Q: What are the two sequences?

A: The target is the quinol monooxygenase YgiN from Microbacteriaceae: MKKVLLAQFTVAPSGAEVVRQLVVEYAHAVRAEKGNRLFAPTTRQDDPNSYLIFEEYENDEAFAVHLSTAHCAAFNAAIAPWIHGGATTLIELVDIESVGGANDSRTLV

The starting antibody Fv is: VH: EVKLVESGGGLVQPGGSLSLSCAASGFYFNVWTMTWVRQPPGKALEWLALIRNEEAGGTTEYSASVKGRFTISRDNSQSILYLQMNALRAEDSATYYCTRNYFAFNAMIYWGQGTTLTVSS VL: DIQMTQSPASLSVSVGETVTITCRATKNVDDDDAWYQQKQGRSPQLLVYAADYLDDGVPSRFSGSGSGTQFSLRINSLQSEDFGNYYCQHSDDNSITFGGGTKLEIK

The two are predicted to dock like this:
Amino acid sequence: MKKVLLAQFTVAPSGAEVVRQLVVEYAHAVRAEKGNRLFAPTTRQDDPNSYLIFEEYENDEAFAVHLSTAHCAAFNAAIAPWIHGGATTLIELVDIESVGGANDSRTLV
Amino acid sequence: EVKLVESGGGLVQPGGSLSLSCAASGFYFNVWTMTWVRQPPGKALEWLALIRNEEAGGTTEYSASVKGRFTISRDNSQSILYLQMNALRAEDSATYYCTRNYFAFNAMIYWGQGTTLTVSS
Amino acid sequence: DIQMTQSPASLSVSVGETVTITCRATKNVDDDDAWYQQKQGRSPQLLVYAADYLDDGVPSRFSGSGSGTQFSLRINSLQSEDFGNYYCQHSDDNSITFGGGTKLEIK
């Protein structure tokens, strides 16, 4: 089953440009992972410092590999000084067309 | 816009010393690995040295051809990359490029225009 | 240090042809391979990173492939602006090595 998530964080105004540059190049590193299916960084139209990153991975194992990469660790360390709380929030998502007798009871957004 | 501007090249006698600098702008210098590459006239590119960002401890790596003679350094407050070159030889004659590595790769996405060093007696 | 063999050293081909340039390392390495184009009198420009990913703005007629000790750059339907020099790059954790280059000339 594919792994689907939304990563969220808010950037202090002083970090707006540095975080934007990091996210753009980090996206290319994530997309180069064999198990990544989608990595789509966006910001709110009404708040360009509020990031929403839509992510899909082939399965849970592919996401675990993503979390173990050096570029994931480096990115999170690099942005931490400029984001509220020092860390991203991950929201796990369930595909609404993935229904049947054995529904997956994952965390809702 | 990302810009890298090398300076300090010139004519030097064998055994001499020279310091190159690279002024960086258009990105937050402190979080990126920076690299020096050279190209002798009509020859291939040659990697010389890299210096990692502050979060990675500012560690350095050198090619065997220059280790012990060249020193890479950076001034994060001024966004300047340096290459100190000692014990220069004729084979060090080249155009020297300042580069910034792609995030998470050793691929070099941004290049300066180069500065030329000629070592001759 | 890793030794690199880039072949061919030169090619003379016509617009519209397809070419392949190959690099071979003396050791197995990570998938941290890159390709560069350099026009006469200009700085190199990145084409491919991570073996098979195109940098932004690079035409889709370019493609990279390979892993382990061998990787290639393929250029489909050559255009007049594609002539110039091409360099591969291979790296491990602590060192970076360029290939010897390939001069791509119009026939």
């Amino acid at each position: 089953m594919k792994k689907v998530l939304l990563a969220q964080f808010t950037v202090a105004p002083s970090g707006a440009e540095v975080v934007r540059q990091l996210v753009v190049e980090y996206a290319h590193a994530v997309r180069a992972e064999k198990g990544n299916r989608l990595f789509a960084p966006t910001t709110r139209q009404d708040d360009p410092n509020s990031y929403l990153i839509f992510e899909e991975y082939e399965n849970d194992e592919a996401f675990a590999v993503h979390l173990s990469t050096a570029h994931c660790a480096a990115f999170n360390a690099a942005i931490a000084p400029w984001i509220h709380g020092g860390a991203t929030t991950l929201i796990e998502l369930v595909d609404i067309e993935s229904v049947g007798g054995a529904n997956d009871s994952r965390t809702l957004v | 816009e990302v810009k890298l501007v090398e300076s300090g090249g010139g004519l030097v006698q064998p055994g001499g010393s020279l310091s190159l600098s690279c002024a960086a702008s258009g990105f937050y210098f402190n979080v990126w690995t920076m690299t020096w590459v050279r190209q002798p006239p009509g020859k291939a590119l040659e990697w010389l040295a890299l210096i990692r960002n502050e979060e990675a401890g500012g560690t350095t790596e050198y090619s065997a051809s220059v280790k012990g003679r060249f020193t890479i350094s950076r001034d994060n407050s001024q966004s300047i990359l340096y290459l100190q070159m000692n014990a220069l030889r004729a084979e060090d004659s080249a155009t020297y490029y300042c580069t910034r590595n792609y995030f998470a790769f050793n691929a070099m996405i941004y290049w300066g225009q180069g500065t030329t060093l000629t070592v001759s007696s | 240090d890793i030794q690199m063999t880039q072949s061919p050293a030169s090619l003379s081909v016509s617009v519209g042809e397809t070419v392949t340039i190959t690099c071979r390392a003396t050791k197995n390495v990570d998938d941290d391979d890159a390709w560069y184009q350099q026009k006469q009198g200009r700085s190199p420009q990145l084409l491919v990173y991570a073996a098979d990913y195109l940098d932004d703005g690079v035409p889709s007629r370019f493609s990279g492939s390979g892993s382990g000790t061998q990787f290639s750059l393929r250029i489909n339907s050559l255009q007049s602006e594609d002539f110039g020099n091409y360099y591969c790059q291979h790296s491990d954790d602590n060192s970076i090595t360029f290939g010897g280059g390939t001069k791509l000339e119009i026939k």

H: and L: mark its heavy and light chains, each numbered sequentially, and target residues have no prefix. All structures and binding changes here come from computer prediction, not measurement.

Q: Where does the antibody sit?

A: On a helical face. CDR-H1 lies against V18, Q21, L22, E25 and W82. From CDR-H3, H:R100 forms a salt bridge with E25, and H:F103 reaches toward Y26 and F75. The light chain meets H28, R31 and A32.

Q: What does H:W32->Y do?

A: It gives a predicted gain and becomes the parent, the design that later mutants build on. In CDR-H1, tryptophan lies against Q21, L22 and E25, while tyrosine keeps only L22. H:F105 picks up H28, so the smaller ring may let neighboring residues settle better.

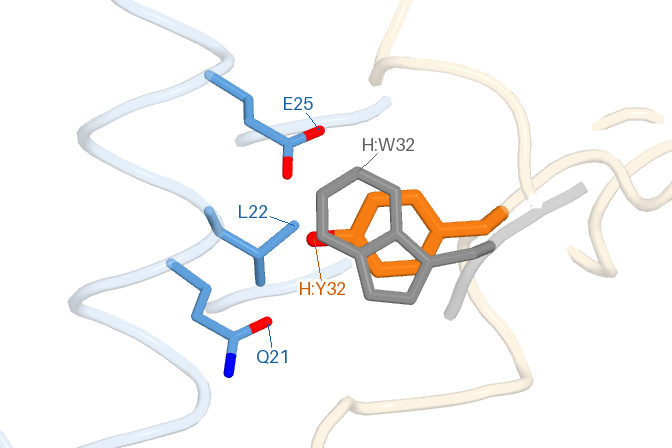
H:W32->Y near Q21, L22 and E25, with the old side chain gray, the new one orange and target residues blue. Dashes in these pictures mark polar contacts in a single prediction; the text counts only contacts that most of the models share.

Q: And H:Y32->N/H:Y102->K?

A: The modelled interface deteriorates sharply, and no reliable pose emerges. The parent's H:Y32 touches L22, while H:Y102 in CDR-H3 rests on E25 and H28 and hydrogen-bonds to H28. Losing both rings plausibly removes too much packing surface.

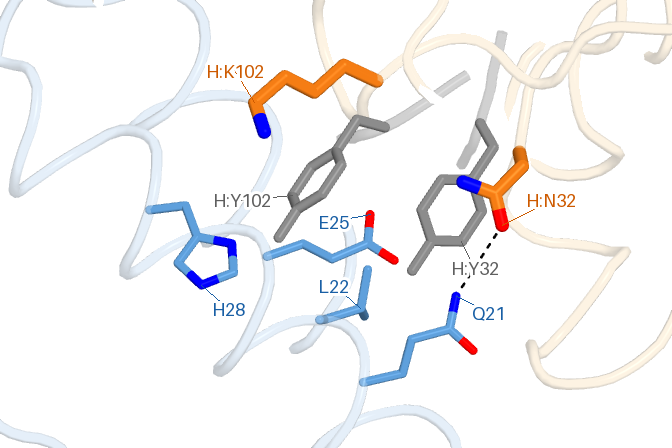
H:Y32->N/H:Y102->K with Q21, L22, E25 and H28.

Q: How does H:Y102->G/H:F103->M fare?

A: It underperforms in silico. Glycine gives up the tyrosine's contacts. Methionine keeps E25 and Y26 and reaches H71, but loses phenylalanine's hold on L22, A74 and F75 and its backbone hydrogen bond to E25. New contacts from CDR-H1 to E25 and A78 apparently do not compensate.

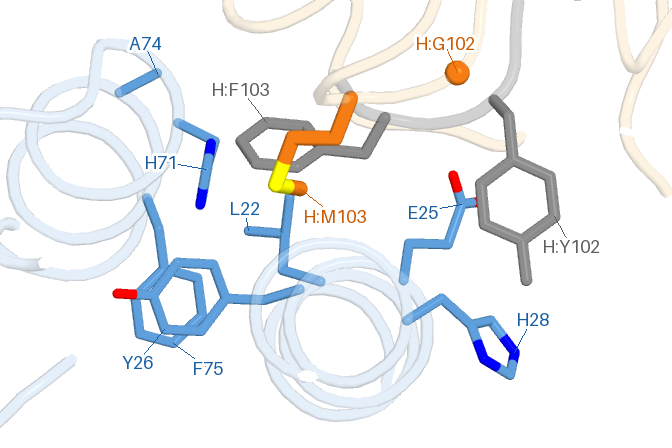
H:Y102->G/H:F103->M with L22, E25, Y26, H28 and F75.

Q: What about L:S91->A?

A: The prediction is essentially unchanged, and the parent stays. Neither residue at this CDR-L3 position makes lasting contact with the target.

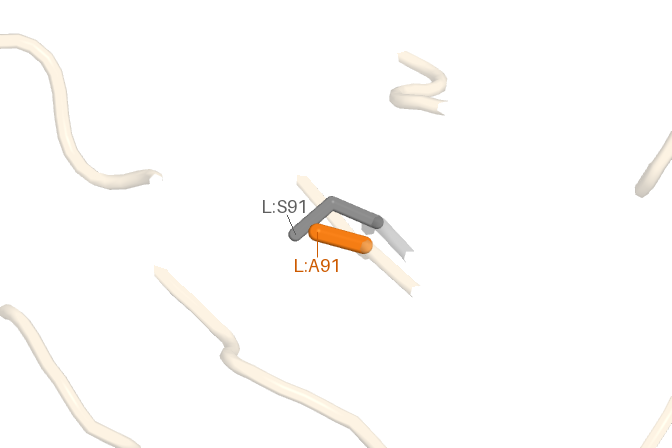
L:S91->A, with no target residue close enough to draw.

Q: What comes of H:Y28->L/H:I109->L?

A: The modelled interface improves, and both substitutions carry forward. Leucine 28 in CDR-H1 covers V18 and W82 as tyrosine did, and its nonpolar side chain may suit that greasy patch. H:L109 in CDR-H3 now grazes E25, while H:Y102 loses its hydrogen bond to H28. Neither substitution can be credited alone.

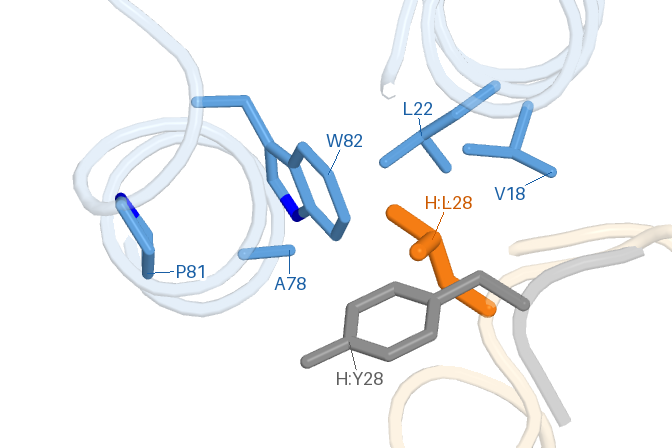
H:Y28->L with V18, L22, A78 and W82.

Q: And H:F27->Y/H:N101->Y?

A: A large predicted loss follows, with no dependable placement of the antibody. H:F27 only brushes V18 and Q21 in the parent, and H:N101 only brushes E25. Such light contacts explain little, though the added bulk could disturb the loops.

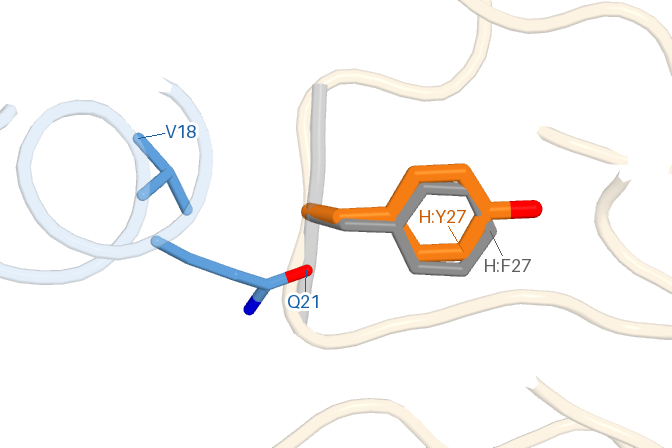
H:F27->Y, laid onto the parent's pose, with V18 and Q21.

Q: What happens with H:R100->I/H:F105->Y?

A: This mutant underperforms badly in silico, and its pose is uncertain. Isoleucine cannot reproduce arginine's salt bridge to E25 or its hydrogen bond to Q21. Tyrosine adds a hydroxyl to the CDR-H3 ring that lies on H28 and A29. The lost charge pair is a plausible cause, but is not tested alone.

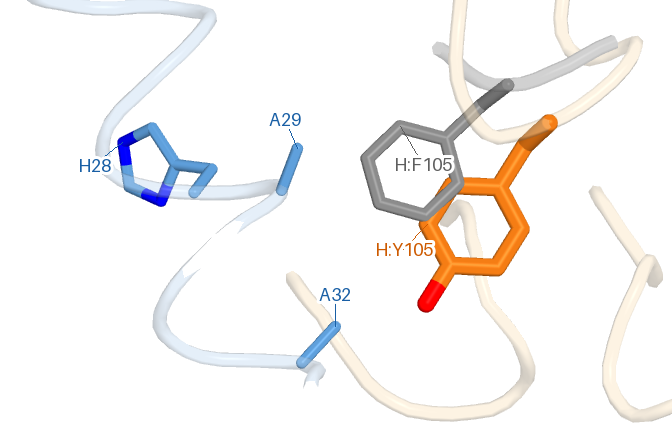
H:F105->Y, laid onto the parent's pose, with H28, A29 and A32.

Q: How about H:F103->L/H:Y110->F?

A: The modelled interface deteriorates greatly. Leucine retains E25, Y26 and the backbone hydrogen bond, but lets go of L22, H71, A74 and F75, suggesting it is too small to span the helices. H:Y110, at the end of CDR-H3, skims Q21 and E25, and its replacement skims only E25. H:V31 also leaves L22.

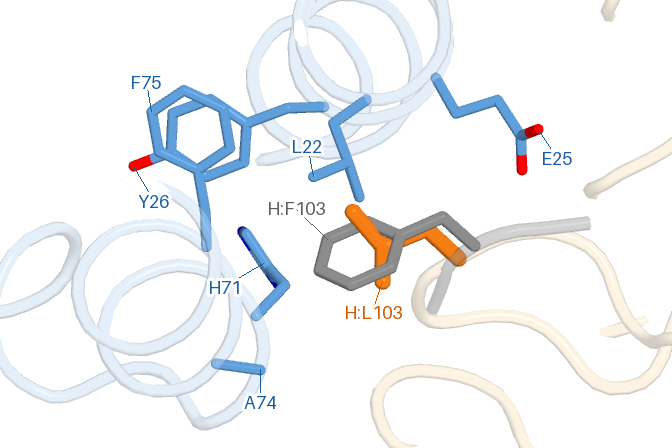
H:F103->L with L22, E25, Y26, H71, A74 and F75.

Q: What does H:V31->N do?

A: It brings a large predicted loss. This CDR-H1 valine nestles against L22 and A78, whereas asparagine keeps only L22. The H:R100 bond to Q21 and the H:F103 contact with H71 also disappear. A polar amide probably fits poorly between these nonpolar side chains.

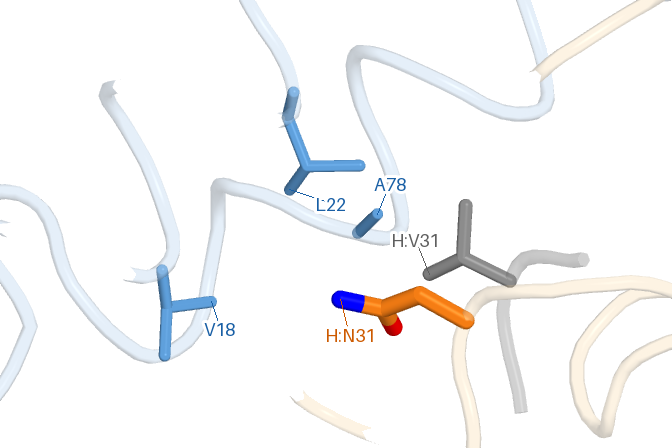
H:V31->N with V18, L22 and A78.

Q: And H:F105->L?

A: The mutant underperforms the parent in silico. Leucine holds A29 but loses H28, whose ring may prefer a flat aromatic partner. Farther off, H:L28 leaves W82, H:V31 leaves L22 and H:F103 leaves H71, suggesting that the whole antibody shifts.

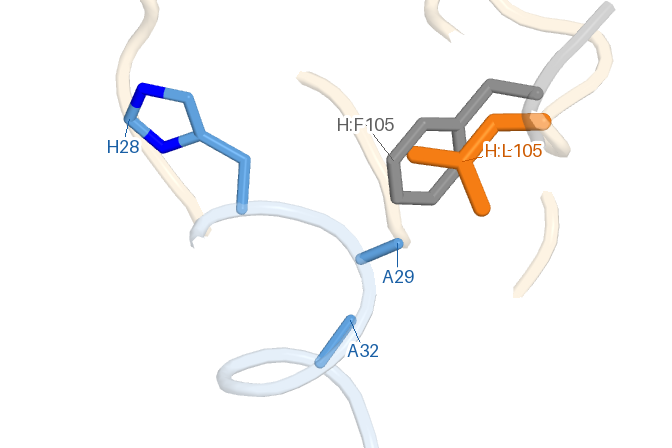
H:F105->L with H28, A29 and A32.

Q: What about H:F103->Y/H:Y110->S?

A: The predicted loss is severe, and no trustworthy pose remains. Tyrosine would push a hydroxyl into the largely nonpolar pocket around L22, Y26 and F75, while serine removes the ring beside Q21 and E25. Either could be responsible.

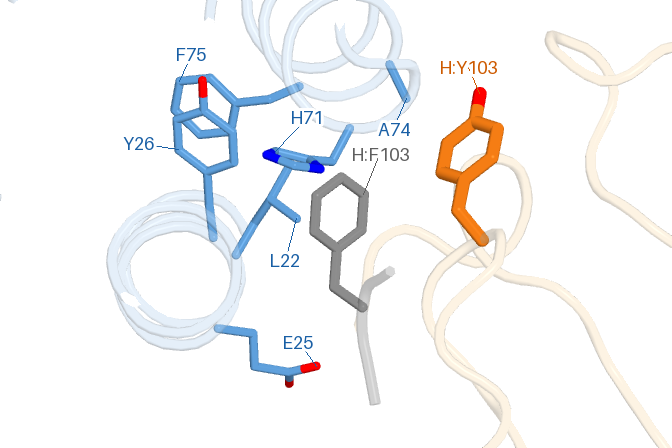
H:F103->Y, laid onto the parent's pose, with L22, E25, Y26 and F75.

Q: How does H:N101->R fare?

A: The modelled interface deteriorates. Asparagine sits at the edge of E25, but arginine finds no stable target contact despite its complementary charge. H:Y32 moves against E25 instead.

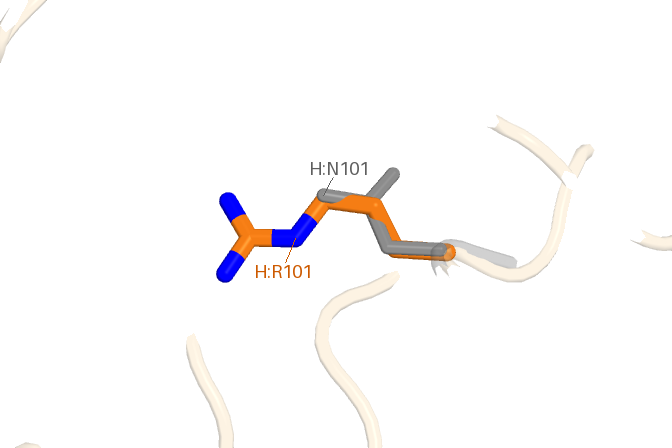
H:N101->R, with no target residue close enough to draw.

Q: And H:L109->M/H:Y110->N?

A: It underperforms by a wide margin in silico. Methionine presses more closely on E25 than leucine does, while asparagine loses the tyrosine's faint contacts. H:Y32 and H:Y102 gain hydrogen bonds, but those from H:R100 to Q21 and the H:F103 backbone to E25 vanish, as does H:V31's contact with L22. The base of CDR-H3 may help position these residues.

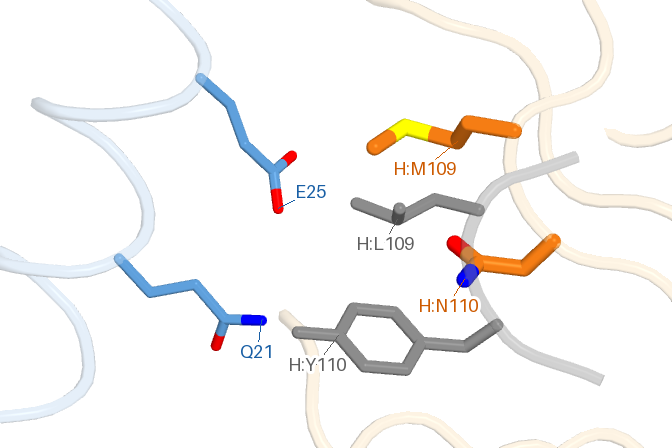
H:L109->M/H:Y110->N with Q21 and E25.

Q: What does H:N101->S do?

A: It yields a predicted loss. Serine grazes E25 just as asparagine does, and H:Y32 again moves onto E25. Since both larger and smaller replacements fall short, asparagine may help shape the loop.

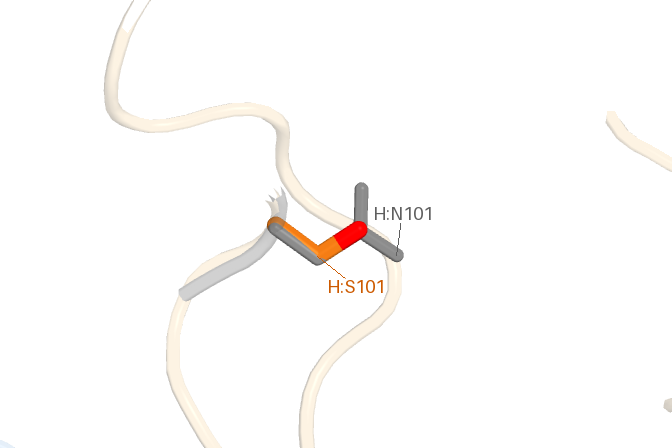
H:N101->S, with no target residue close enough to draw.

Q: What about H:N53->D/L:D32->E?

A: The pair outperforms in silico and becomes the parent. Heavy position 53, in CDR-H2, lightly touches A74 before and after, and light position 32, in CDR-L1, stays off the target. The direct contacts do not explain the gain.

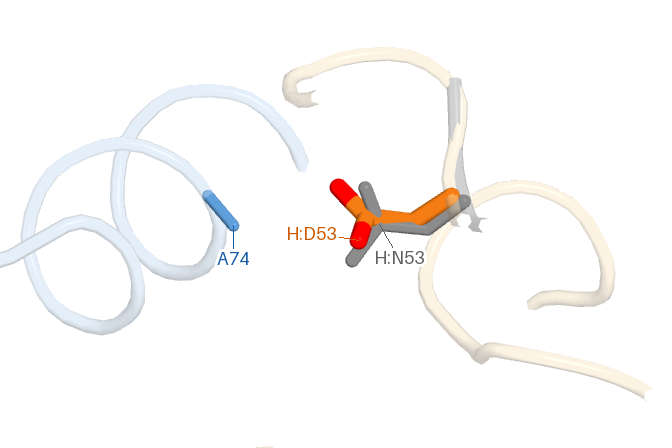
H:N53->D with A74.

Q: How does H:F105->L fare on this parent?

A: The modelled interface deteriorates steeply. Phenylalanine here spans H28, A29 and A32, and leucine retains only A29. The H:L28 contact with W82 and the H:V31 contact with L22 are lost again, along with H:E55's contact with A73.

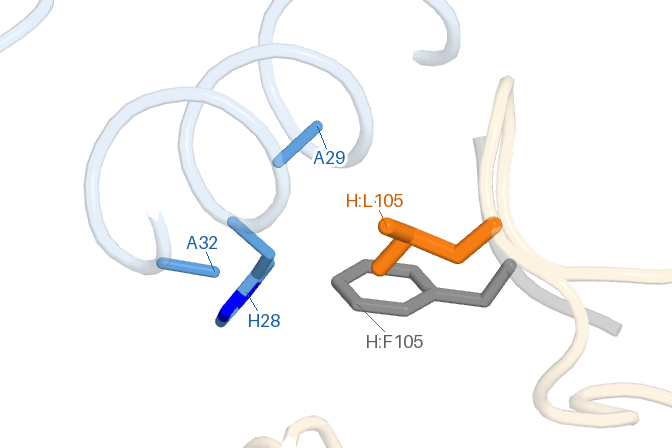
H:F105->L with H28, A29 and A32.

Q: And H:Y102->S/H:F105->L?

A: This is a predicted loss, though smaller than with H:F105->L alone. Serine only skims E25 and H28, where tyrosine lay firmly, and leucine again keeps just A29. H:L109 closes on E25, but it is unclear why the loss is milder.

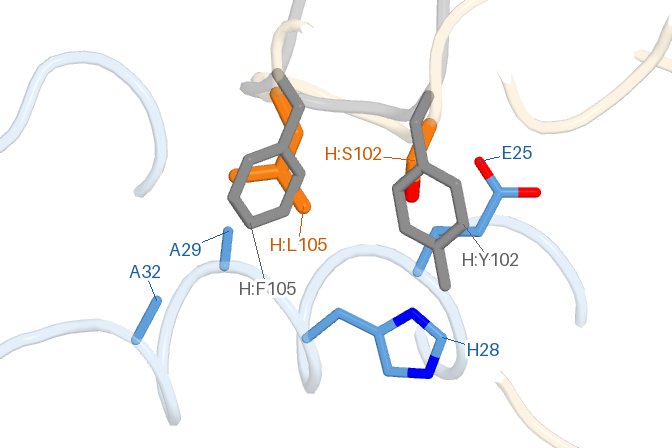
H:Y102->S/H:F105->L with E25, H28, A29 and A32.

Q: Which design is best overall?

A: The one carrying H:Y28->L/H:W32->Y/H:N53->D/H:I109->L/L:D32->E. It far outperforms the start in silico, with a confidently modelled interface.

Its sequence is: VH: EVKLVESGGGLVQPGGSLSLSCAASGFLFNVYTMTWVRQPPGKALEWLALIRDEEAGGTTEYSASVKGRFTISRDNSQSILYLQMNALRAEDSATYYCTRNYFAFNAMLYWGQGTTLTVSS VL: DIQMTQSPASLSVSVGETVTITCRATKNVDDEDAWYQQKQGRSPQLLVYAADYLDDGVPSRFSGSGSGTQFSLRINSLQSEDFGNYYCQHSDDNSITFGGGTKLEIK

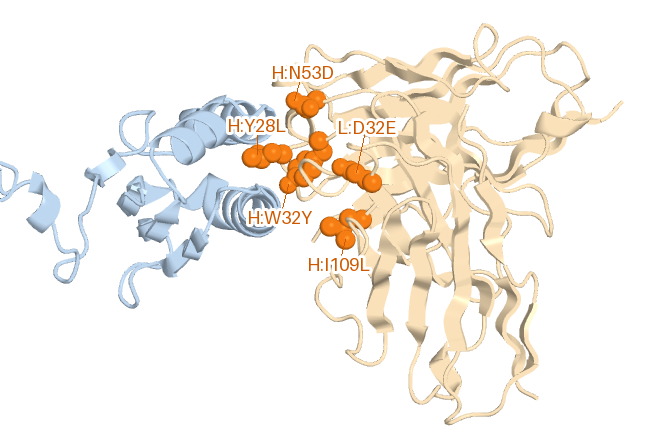
The final complex, with the target pale blue, the binder pale orange and side chains that differ from the start as orange spheres.

Q: What does this target want from a binder?

A: The predictions favor nonpolar cover for its helices around a polar center. Single substitutions support valine at H:31 against L22 and A78, phenylalanine at H:105 across H28, A29 and A32, tyrosine over tryptophan at H:32, and asparagine at H:101.

Paired substitutions suggest, less firmly, phenylalanine at H:103 among L22, Y26 and F75, arginine at H:100 for Q21 and E25, leucine at H:28 on V18 and W82, and tyrosine at H:110. H:Y102, L:Y49 and L:Y53 complete the edge around H28 and A32.

The predictions argue against putting polar groups on the nonpolar patches, shrinking either CDR-H3 phenylalanine, or assuming that a residue with little target contact is free to change.